Editing a nanobody against a Rhizobium MurR/RpiR family regulator

The target is a MurR/RpiR family transcriptional regulator from Rhizobium, possibly a single domain of it: MDMIDIERSARPTTIKDLKGLVVSRTVVLPDQLKKVAQFAFERPEEMAFGTIKSISVSCGVAPQTVLRLAHAFGFNGFRDFKALFRAHLRNM

The starting nanobody, numbered sequentially along its chain like the target: QVQLQESGGGLVQAGGSLRLSCAASGSISSIKYMGWYRQAPGKQRELVAVILGSFKFYADSVKGRFTISRDNAKNTVYLQMDSLRPEDTAVYYCNAKHRKDDELEYWGQGTQVTVSS

Structure prediction before any mutation:
């Protein structure tokens, strides 16, 4: 099993998991993806209830960059990525 | 196709209260959830509150002062705003997300809330 298979089999479920992946350099984000990640960590409600368009405007990035962040963290699409943030808000 | 109509905005003294209403019409069965946003001059539009089934969310800046609620018989969502502050001054927008895709959304025209010191 290579490192890519391990990452895919251990999908993150919390914001803490996401932060851990970045800190450990298991996920390395280019500058534009870092902008979206920082926004997501600072404004989880905007991730949970926003749209790709509204998030991209808030971050100053192209809409596709928002989707690319979801993929970088191992999600198949934005809907499942948003669900992480909704779960976070429901457990606060 | 969903139409959202806000009402209840106005001028109020700091410490006062207002109740905003958002009446939904049209294809209302297609709505998944509704919420309120606000935009002050020179600032980005920000999320204020959401109601999704029994779940309610409030931005930190309004928690404890604002209450979101829904009257299903009237297809209307309310935002009760108590202990208003000058920094609550903004245009308040009603928003609804489509059941099939959160990227499909509807907006009202907005209602002005002005809180004087």
């Amino acid at each position: 099993m290579d490192m890519i298979d391990i990452e895919r089999s251990a999908r993150p479920t919390t914001i803490k998991d996401l932060k851990g992946l970045v800190v450990s350099r298991t996920v390395v984000l280019p500058d534009q993806l870092k902008k979206v990640a920082q926004f997501a960590f600072e404004r989880p409600e905007e991730m949970a209830f926003g749209t790709i368009k509204s998030i991209s405007v808030s971050c100053g990035v192209a809409p596709q960059t928002v989707l690319r962040l979801a993929h970088a963290f191992g999600f198949n699409g934005f809907r499942d990525f948003k669900a992480l943030f909704r779960a976070h808000l429901r457990n606060m | 196709q969903v139409q959202l109509q806000e009402s209840g905005g106005g001028l109020v003294q700091a410490g006062g209260s207002l109740r905003l209403s958002c009446a939904a019409s049209g294809s209302i069965s297609s709505i998944k959830y509704m919420g309120w946003y606000r935009q002050a001059p020179g600032k980005q539009r920000e999320l204020v509150a959401v109601i999704l089934g029994s779940f309610k969310f409030y931005a930190d800046s309004v928690k404890g002062r604002f209450t979101i609620s829904r009257d299903n018989a009237k297809n209307t969502v309310y935002l009760q705003m108590d202990s208003l502050r000058p920094e609550d001054t903004a245009v308040y927008y009603c928003n609804a997300k489509h059941r099939k895709d959160d990227e499909l959304e509807y907006w009202g025209q907005g209602t002005q809330v002005t809180v004087s010191s």

Every structure and every effect on binding described here came from computation, not experiment.

The first step placed Y33F and D102W in the starting design, the initial parent, and predicted binding shifted very unfavorably. In the parent, Tyr33 of CDR1 lay against the target's Phe49 and hydrogen-bonded to its Arg86, while Asp102 of CDR3 formed salt bridges with the target's Lys82 and Arg86. The edits removed both polar partners of Arg86, a plausible reason why the variant could not be placed reliably on the target.

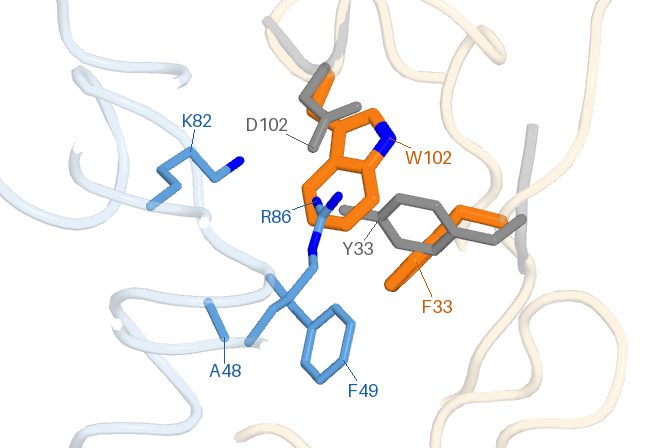
D102W and Y33F are overlaid on the parent's pose near target Phe49, Lys82 and Arg86, with old side chains gray, new ones orange and target residues blue. The close-ups each come from a single predicted structure, whose polar contacts are dashed; a bond that most other predictions lack is treated as absent in the text.

Next, F57Y with E103D was predicted to bind worse than the parent. In CDR2, Tyr57 kept the phenylalanine's contacts with target Glu45, Phe49 and Leu89. In CDR3, the shorter Asp103 still touched target Ile52 and hydrogen-bonded to its backbone, but no longer reached Thr51. The binder also lost the hydrogen bond from its Leu47 backbone to target Glu46, and the bridge from Asp102 to target Lys82.

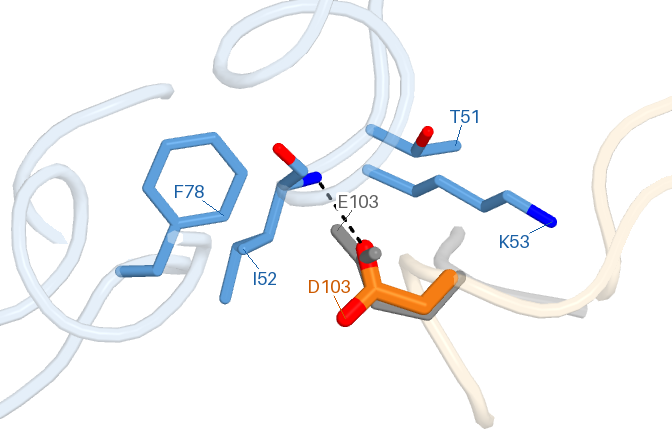
E103D is shown with target Thr51, Ile52, Lys53 and Phe78.

After Y33F and E105Y, modelled binding moved sharply downward, and no dependable complex emerged. Glu105 of CDR3 had rested against target Thr51, where a tyrosine may have been too bulky. This step shared with the first the loss of the Tyr33 hydroxyl, suggesting that target Arg86 needed a polar partner there, although Y33F was never tested alone.

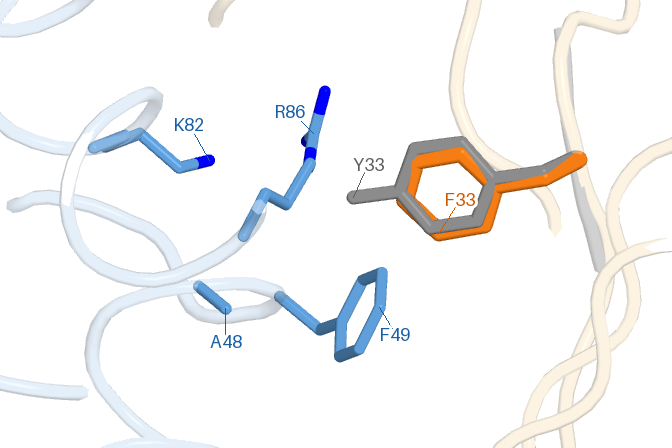
Y33F is overlaid on the parent's pose beside target Ala48, Phe49, Lys82 and Arg86.

For F57I with E103M, the predicted verdict was severe impairment. Isoleucine could not offer the flat ring that Phe57 had laid against target Glu45, Phe49 and Leu89, and methionine lacked the carboxylate with which Glu103 could accept a hydrogen bond from the target's backbone. The variant's position was too uncertain to show which loss mattered more.

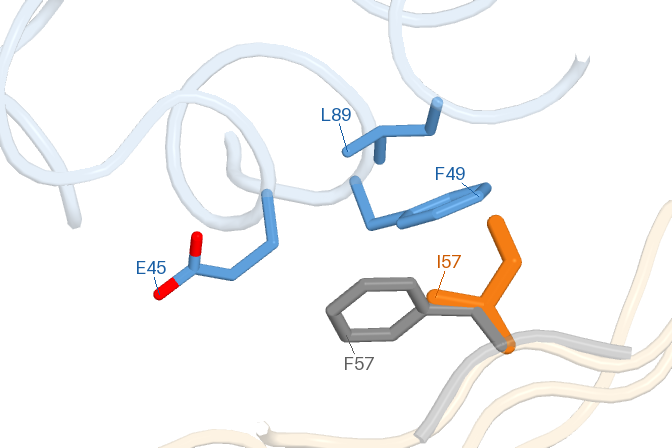
F57I is overlaid on the parent's pose with target Glu45, Phe49 and Leu89.

Introducing V50S, F55L, F57K and D102T greatly lowered expected binding and left no credible pose. The binder's Val50, Phe55 and Phe57, all in CDR2, had gathered around target Phe49, with Phe55 also reaching Leu89 and Arg90. Smaller or more polar side chains probably dismantled this hydrophobic cluster, while Thr102 gave up the charge that had paired with target Lys82 and Arg86.

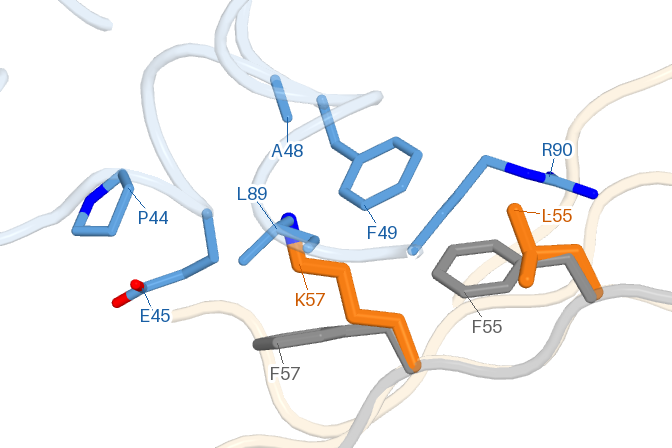
F57K and F55L are overlaid on the parent's pose near target Glu45, Phe49, Leu89 and Arg90.

Together, K32Y, Y33N, F57Y and K100D shifted predicted binding strongly for the worse. The CDR1 edits removed Lys32, whose positive charge sat close to target Arg86, but also the Tyr33 ring that touched target Phe49. Tyr57 kept a ring, and Lys100 of CDR3 had made no lasting contact. Any relief of repulsion was apparently outweighed, though without a trustworthy pose the cause stayed open.

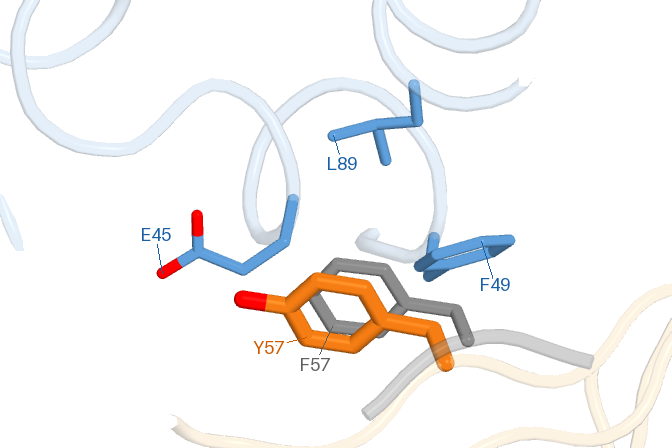
F57Y is shown with target Glu45, Phe49 and Leu89.

Compared with the parent, K97W plus E105M came out far worse in the prediction. Lys97 of CDR3 had hydrogen-bonded to the backbone of target Phe49, and Glu105 had touched target Thr51. A rigid tryptophan is a poor substitute for a slender lysine reaching toward a backbone carbonyl, which may be why the model found no convincing arrangement.

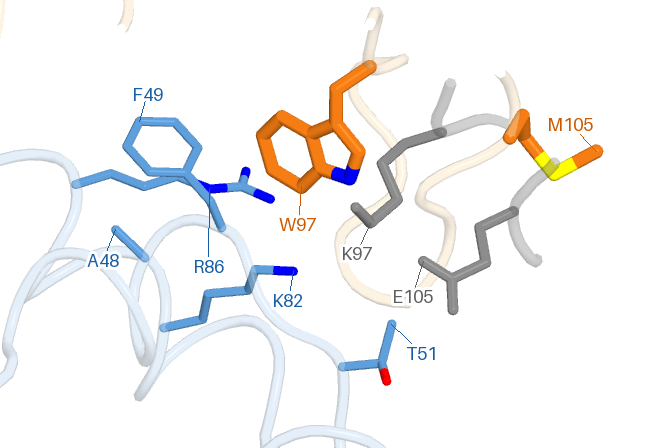
K97W and E105M are shown near target Phe49, Thr51, Lys82 and Arg86.

With Y33D and L52F, modelled binding moved upward. Asp33 gave up the tyrosine's contact with target Phe49 but replaced its hydrogen bond to Arg86 with a salt bridge. In CDR2, where Leu52 had made no steady contact, Phe52 packed against target Phe49, Leu89 and Arg90. The edits may have been complementary, one supplying a charge and the other a replacement ring. Binder Asp102 turned from target Lys82 to Arg79, and the Leu47 bond to target Glu46 disappeared. This variant became the parent.

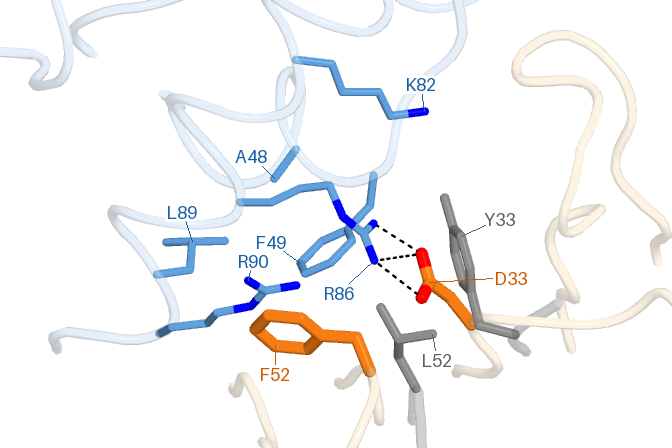
Y33D and L52F are shown with target Phe49, Arg86, Leu89 and Arg90.

For K32G, K100D, D101Y and D102L, the computed verdict was improvement. Gly32 removed the positive charge beside target Arg86. Asp100 kept the backbone hydrogen bond to target Arg79 that Lys100 made in this parent, now with a more compatible charge. Tyr101 made no steady contact, where Asp101 had grazed Arg79, and Leu102 lay against that arginine without the former salt bridge. Removing lysines near a basic surface may have helped, but no edit could be credited individually. All four were carried into the new parent.

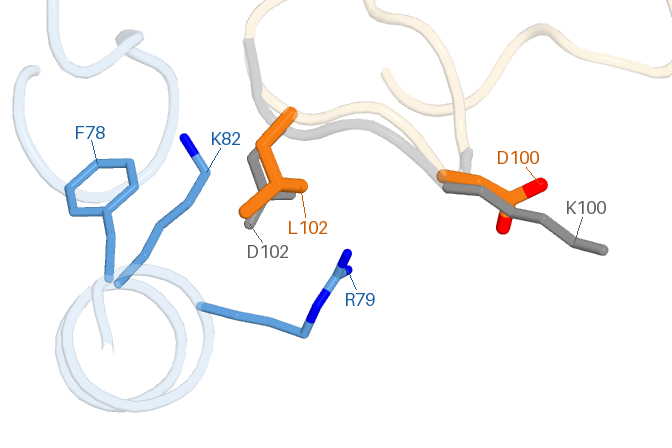
D102L and K100D are shown with target Phe78, Arg79 and Lys82.

Introducing F57I and D100L lowered predicted binding steeply, with no reliable placement on the target. The binder again lost the ring that met target Glu45, Phe49 and Leu89. Asp100 had bonded to target Arg79 through its backbone, which leucine could also do in principle, so suspicion fell more on position 57, although the lost negative charge could have contributed.

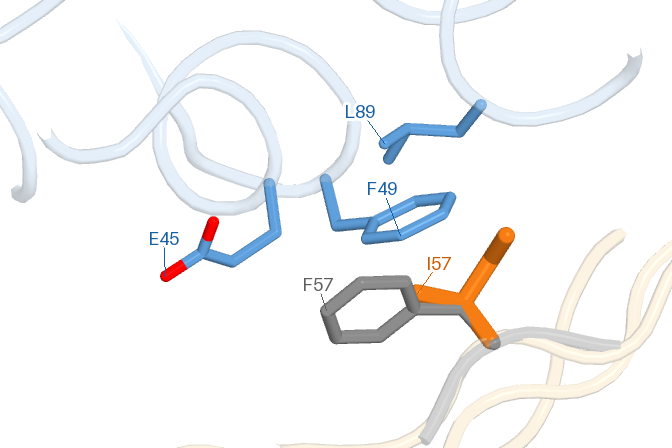
F57I is superimposed on the parent's pose beside target Glu45, Phe49 and Leu89.

Placing F57I and E103S in the parent shifted expected binding very unfavorably, and the pose was again unresolved. Glu103 had packed against target Thr51 and Ile52 and hydrogen-bonded to the backbone of Ile52 and Lys53, a reach that serine was unlikely to match. Ile57 had now fared badly with three different partners, suggesting that hydrophobicity without a ring was insufficient there.

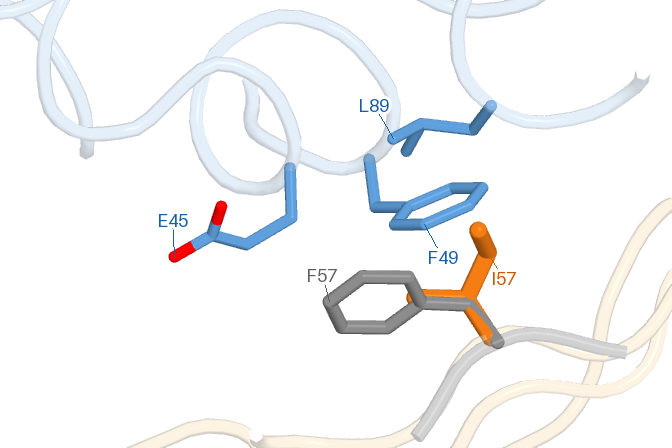
F57I is laid onto the parent's pose with target Glu45, Phe49 and Leu89.

Against the parent, F52L with F57Y was predicted to be worse. Phe52 had spanned target Phe49, Arg86, Leu89 and Arg90, whereas Leu52 touched only Arg86. Binder Phe55 gained contact with Leu89, apparently too little to compensate. Since Tyr57 preserved its predecessor's contacts, the smaller side chain at position 52 was the likelier cause.

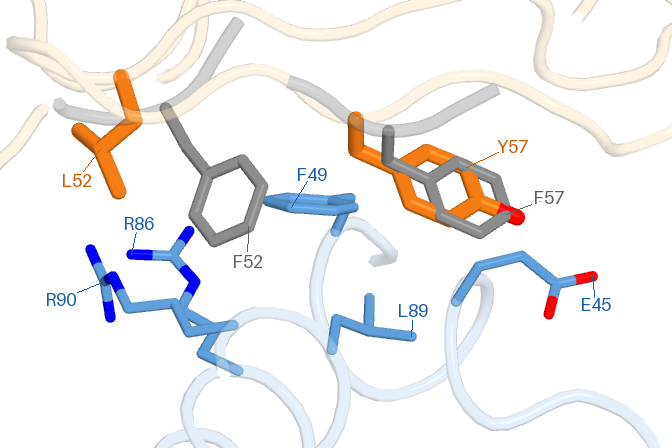
F57Y and F52L are shown with target Glu45, Phe49, Arg86, Leu89 and Arg90.

After F52L, F57Y, L102D and E103D, modelled binding fell far below the parent's. Tyr57 held its contacts and Asp102 lay against target Phe78 and Arg79, but Leu52 only brushed Arg86 and Arg90. Asp103 lost all of the glutamate's steady contacts with target Thr51, Ile52 and Lys53. Weakening the CDR2 and CDR3 anchors together could explain the size of the drop.

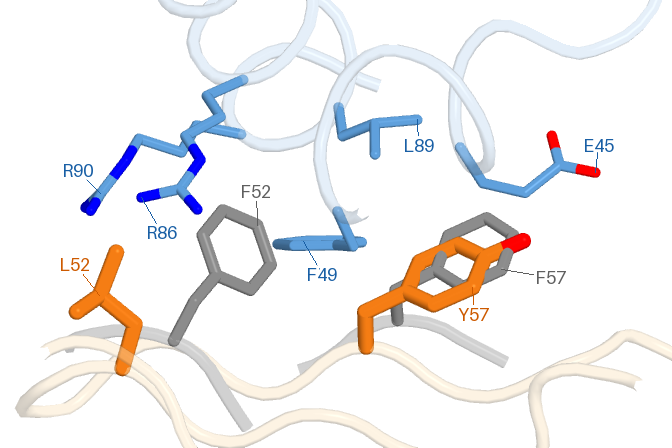
F57Y and F52L appear beside target Glu45, Phe49, Arg86, Leu89 and Arg90.

For D33F, F52D, L102D and E105D, the predicted verdict was heavy impairment. Phe33 touched target Phe49 and Arg86 but could not keep the salt bridge. Asp52 traded the ring's broad packing for a bridge to target Arg90, Asp102 bridged to Lys82 and Arg86, and Asp105, like Glu105, only skimmed Thr51. Binder Tyr37 gained a hydrogen bond to the backbone of target Phe49, while Glu103 gained a bridge to Lys82 and lost its bond to the Lys53 backbone. New ion pairs, which must pay for shedding water, seemingly could not replace what was lost.

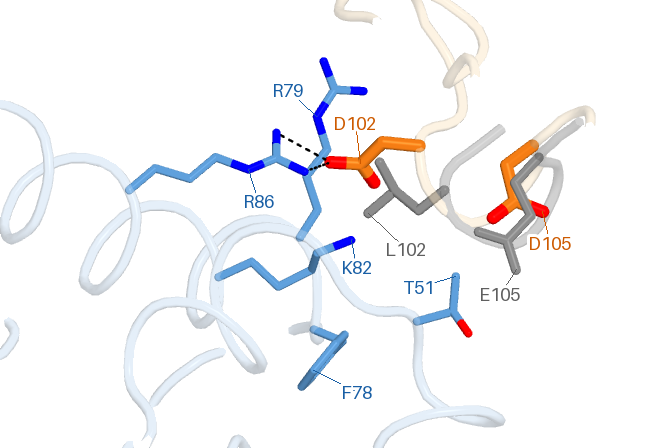
L102D and E105D are shown with target Thr51, Arg79, Lys82 and Arg86.

Introducing F52L, F57Y, Y101D and L102D lowered computed binding. Leu52 again scarcely reached target Arg86 and Arg90, while Tyr57 kept its contacts and binder Phe55 picked up Leu89. Asp101 grazed target Arg79, and Asp102 left that residue for salt bridges with Lys82 and Arg86. Binder Glu103 lost its bond to the backbone of target Lys53. Again, added acids did not appear to make up for the missing ring.

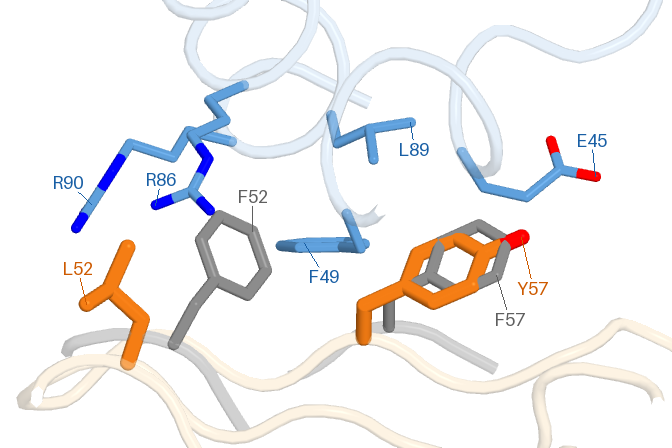
F57Y and F52L are drawn against target Glu45, Phe49, Arg86, Leu89 and Arg90.

In the parent, L102D with E103D shifted predicted binding unfavorably. Asp102 packed against target Phe78 and Arg79 and formed a salt bridge with the latter, so its contacts showed no obvious defect. Asp103 held on to target Ile52 but lost Thr51 and the backbone bond to Lys53. The shortened reach at position 103 offered the simpler explanation, though the edits were not separated.

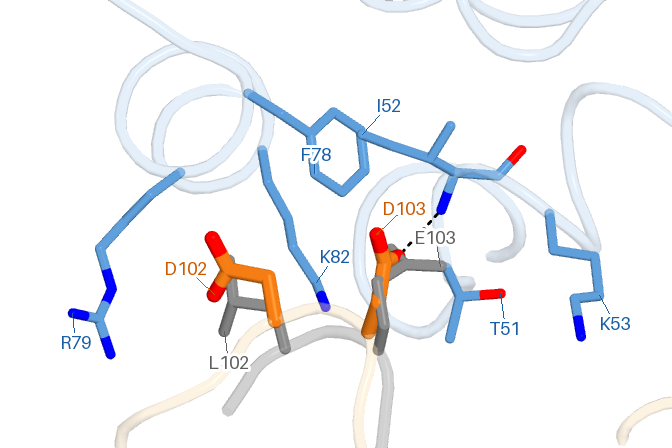
E103D and L102D are shown with target Thr51, Ile52, Lys53, Phe78 and Arg79.

The combination of V50A, F52W, F55V and D100Y was predicted to be far worse than the parent and yielded no believable complex. It shrank Val50, which touched target Phe49, and Phe55, which touched target Arg90, while enlarging Phe52 and removing the charge of Asp100 near target Arg79. The CDR2 cluster probably depended on shape as well as hydrophobicity, but tryptophan could not be judged amid so many edits.

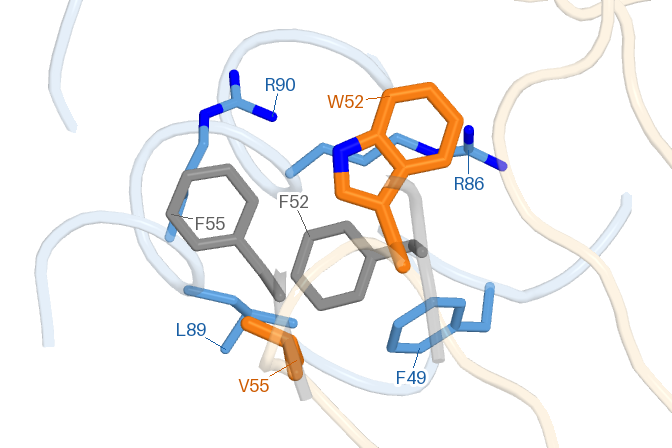
F52W and F55V are shown with target Phe49, Arg86, Leu89 and Arg90.

With F57Y and D100E, modelled binding moved neither clearly up nor down, and the parent was retained. Tyr57 still met target Glu45, Phe49 and Leu89, and Glu100 kept both the negative charge and the backbone hydrogen bond to target Arg79. This suggested that earlier losses involving F57Y arose mainly from the accompanying edits.

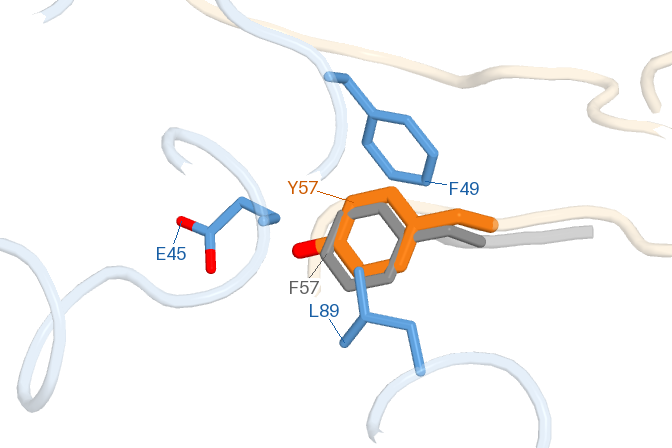
F57Y is drawn beside target Glu45, Phe49 and Leu89.

The best design therefore carried K32G, Y33D, L52F, K100D, D101Y and D102L. It was predicted to bind far better than the start, with a confidently modelled interface.

Its sequence was: QVQLQESGGGLVQAGGSLRLSCAASGSISSIGDMGWYRQAPGKQRELVAVIFGSFKFYADSVKGRFTISRDNAKNTVYLQMDSLRPEDTAVYYCNAKHRDYLELEYWGQGTQVTVSS

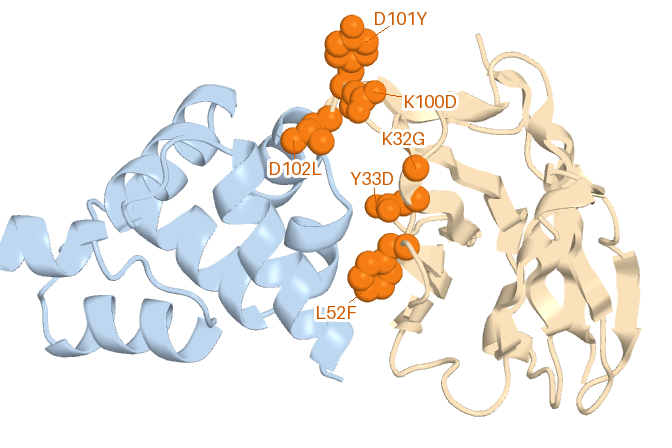
The whole final complex is shown with the target pale blue, the binder pale orange and the side chains that differ from the start as orange spheres.

The predictions favored a hydrophobic, aromatic cluster over the target's helical surface around Phe49 and Leu89. Binder Leu47, Val50, Phe52 and Phe57 surrounded Phe49, while Phe55 lay against target Arg90. Phenylalanine suited position 52, and either phenylalanine or tyrosine suited position 57. Polar anchors flanked this core: Asp33 paired with target Arg86, Lys97 bonded to the backbone of target Phe49, and a full-length glutamate at 103 reached target Thr51 and the backbone of Ile52 and Lys53. Near the target's arginines, the favored design had no lysine at 32 or 100, tolerated either acid at 100, and packed Leu102 against Arg79.

The predictions disfavored variants that lost the ring at 52 or 57, shrank Val50 and Phe55, put phenylalanine or asparagine at 33, or replaced Lys97 or Glu103. Because edits always came in groups, these preferences remained inferences. Although the target surface was rich in basic residues, extra salt bridges were not enough when they came at the expense of packing and backbone hydrogen bonds.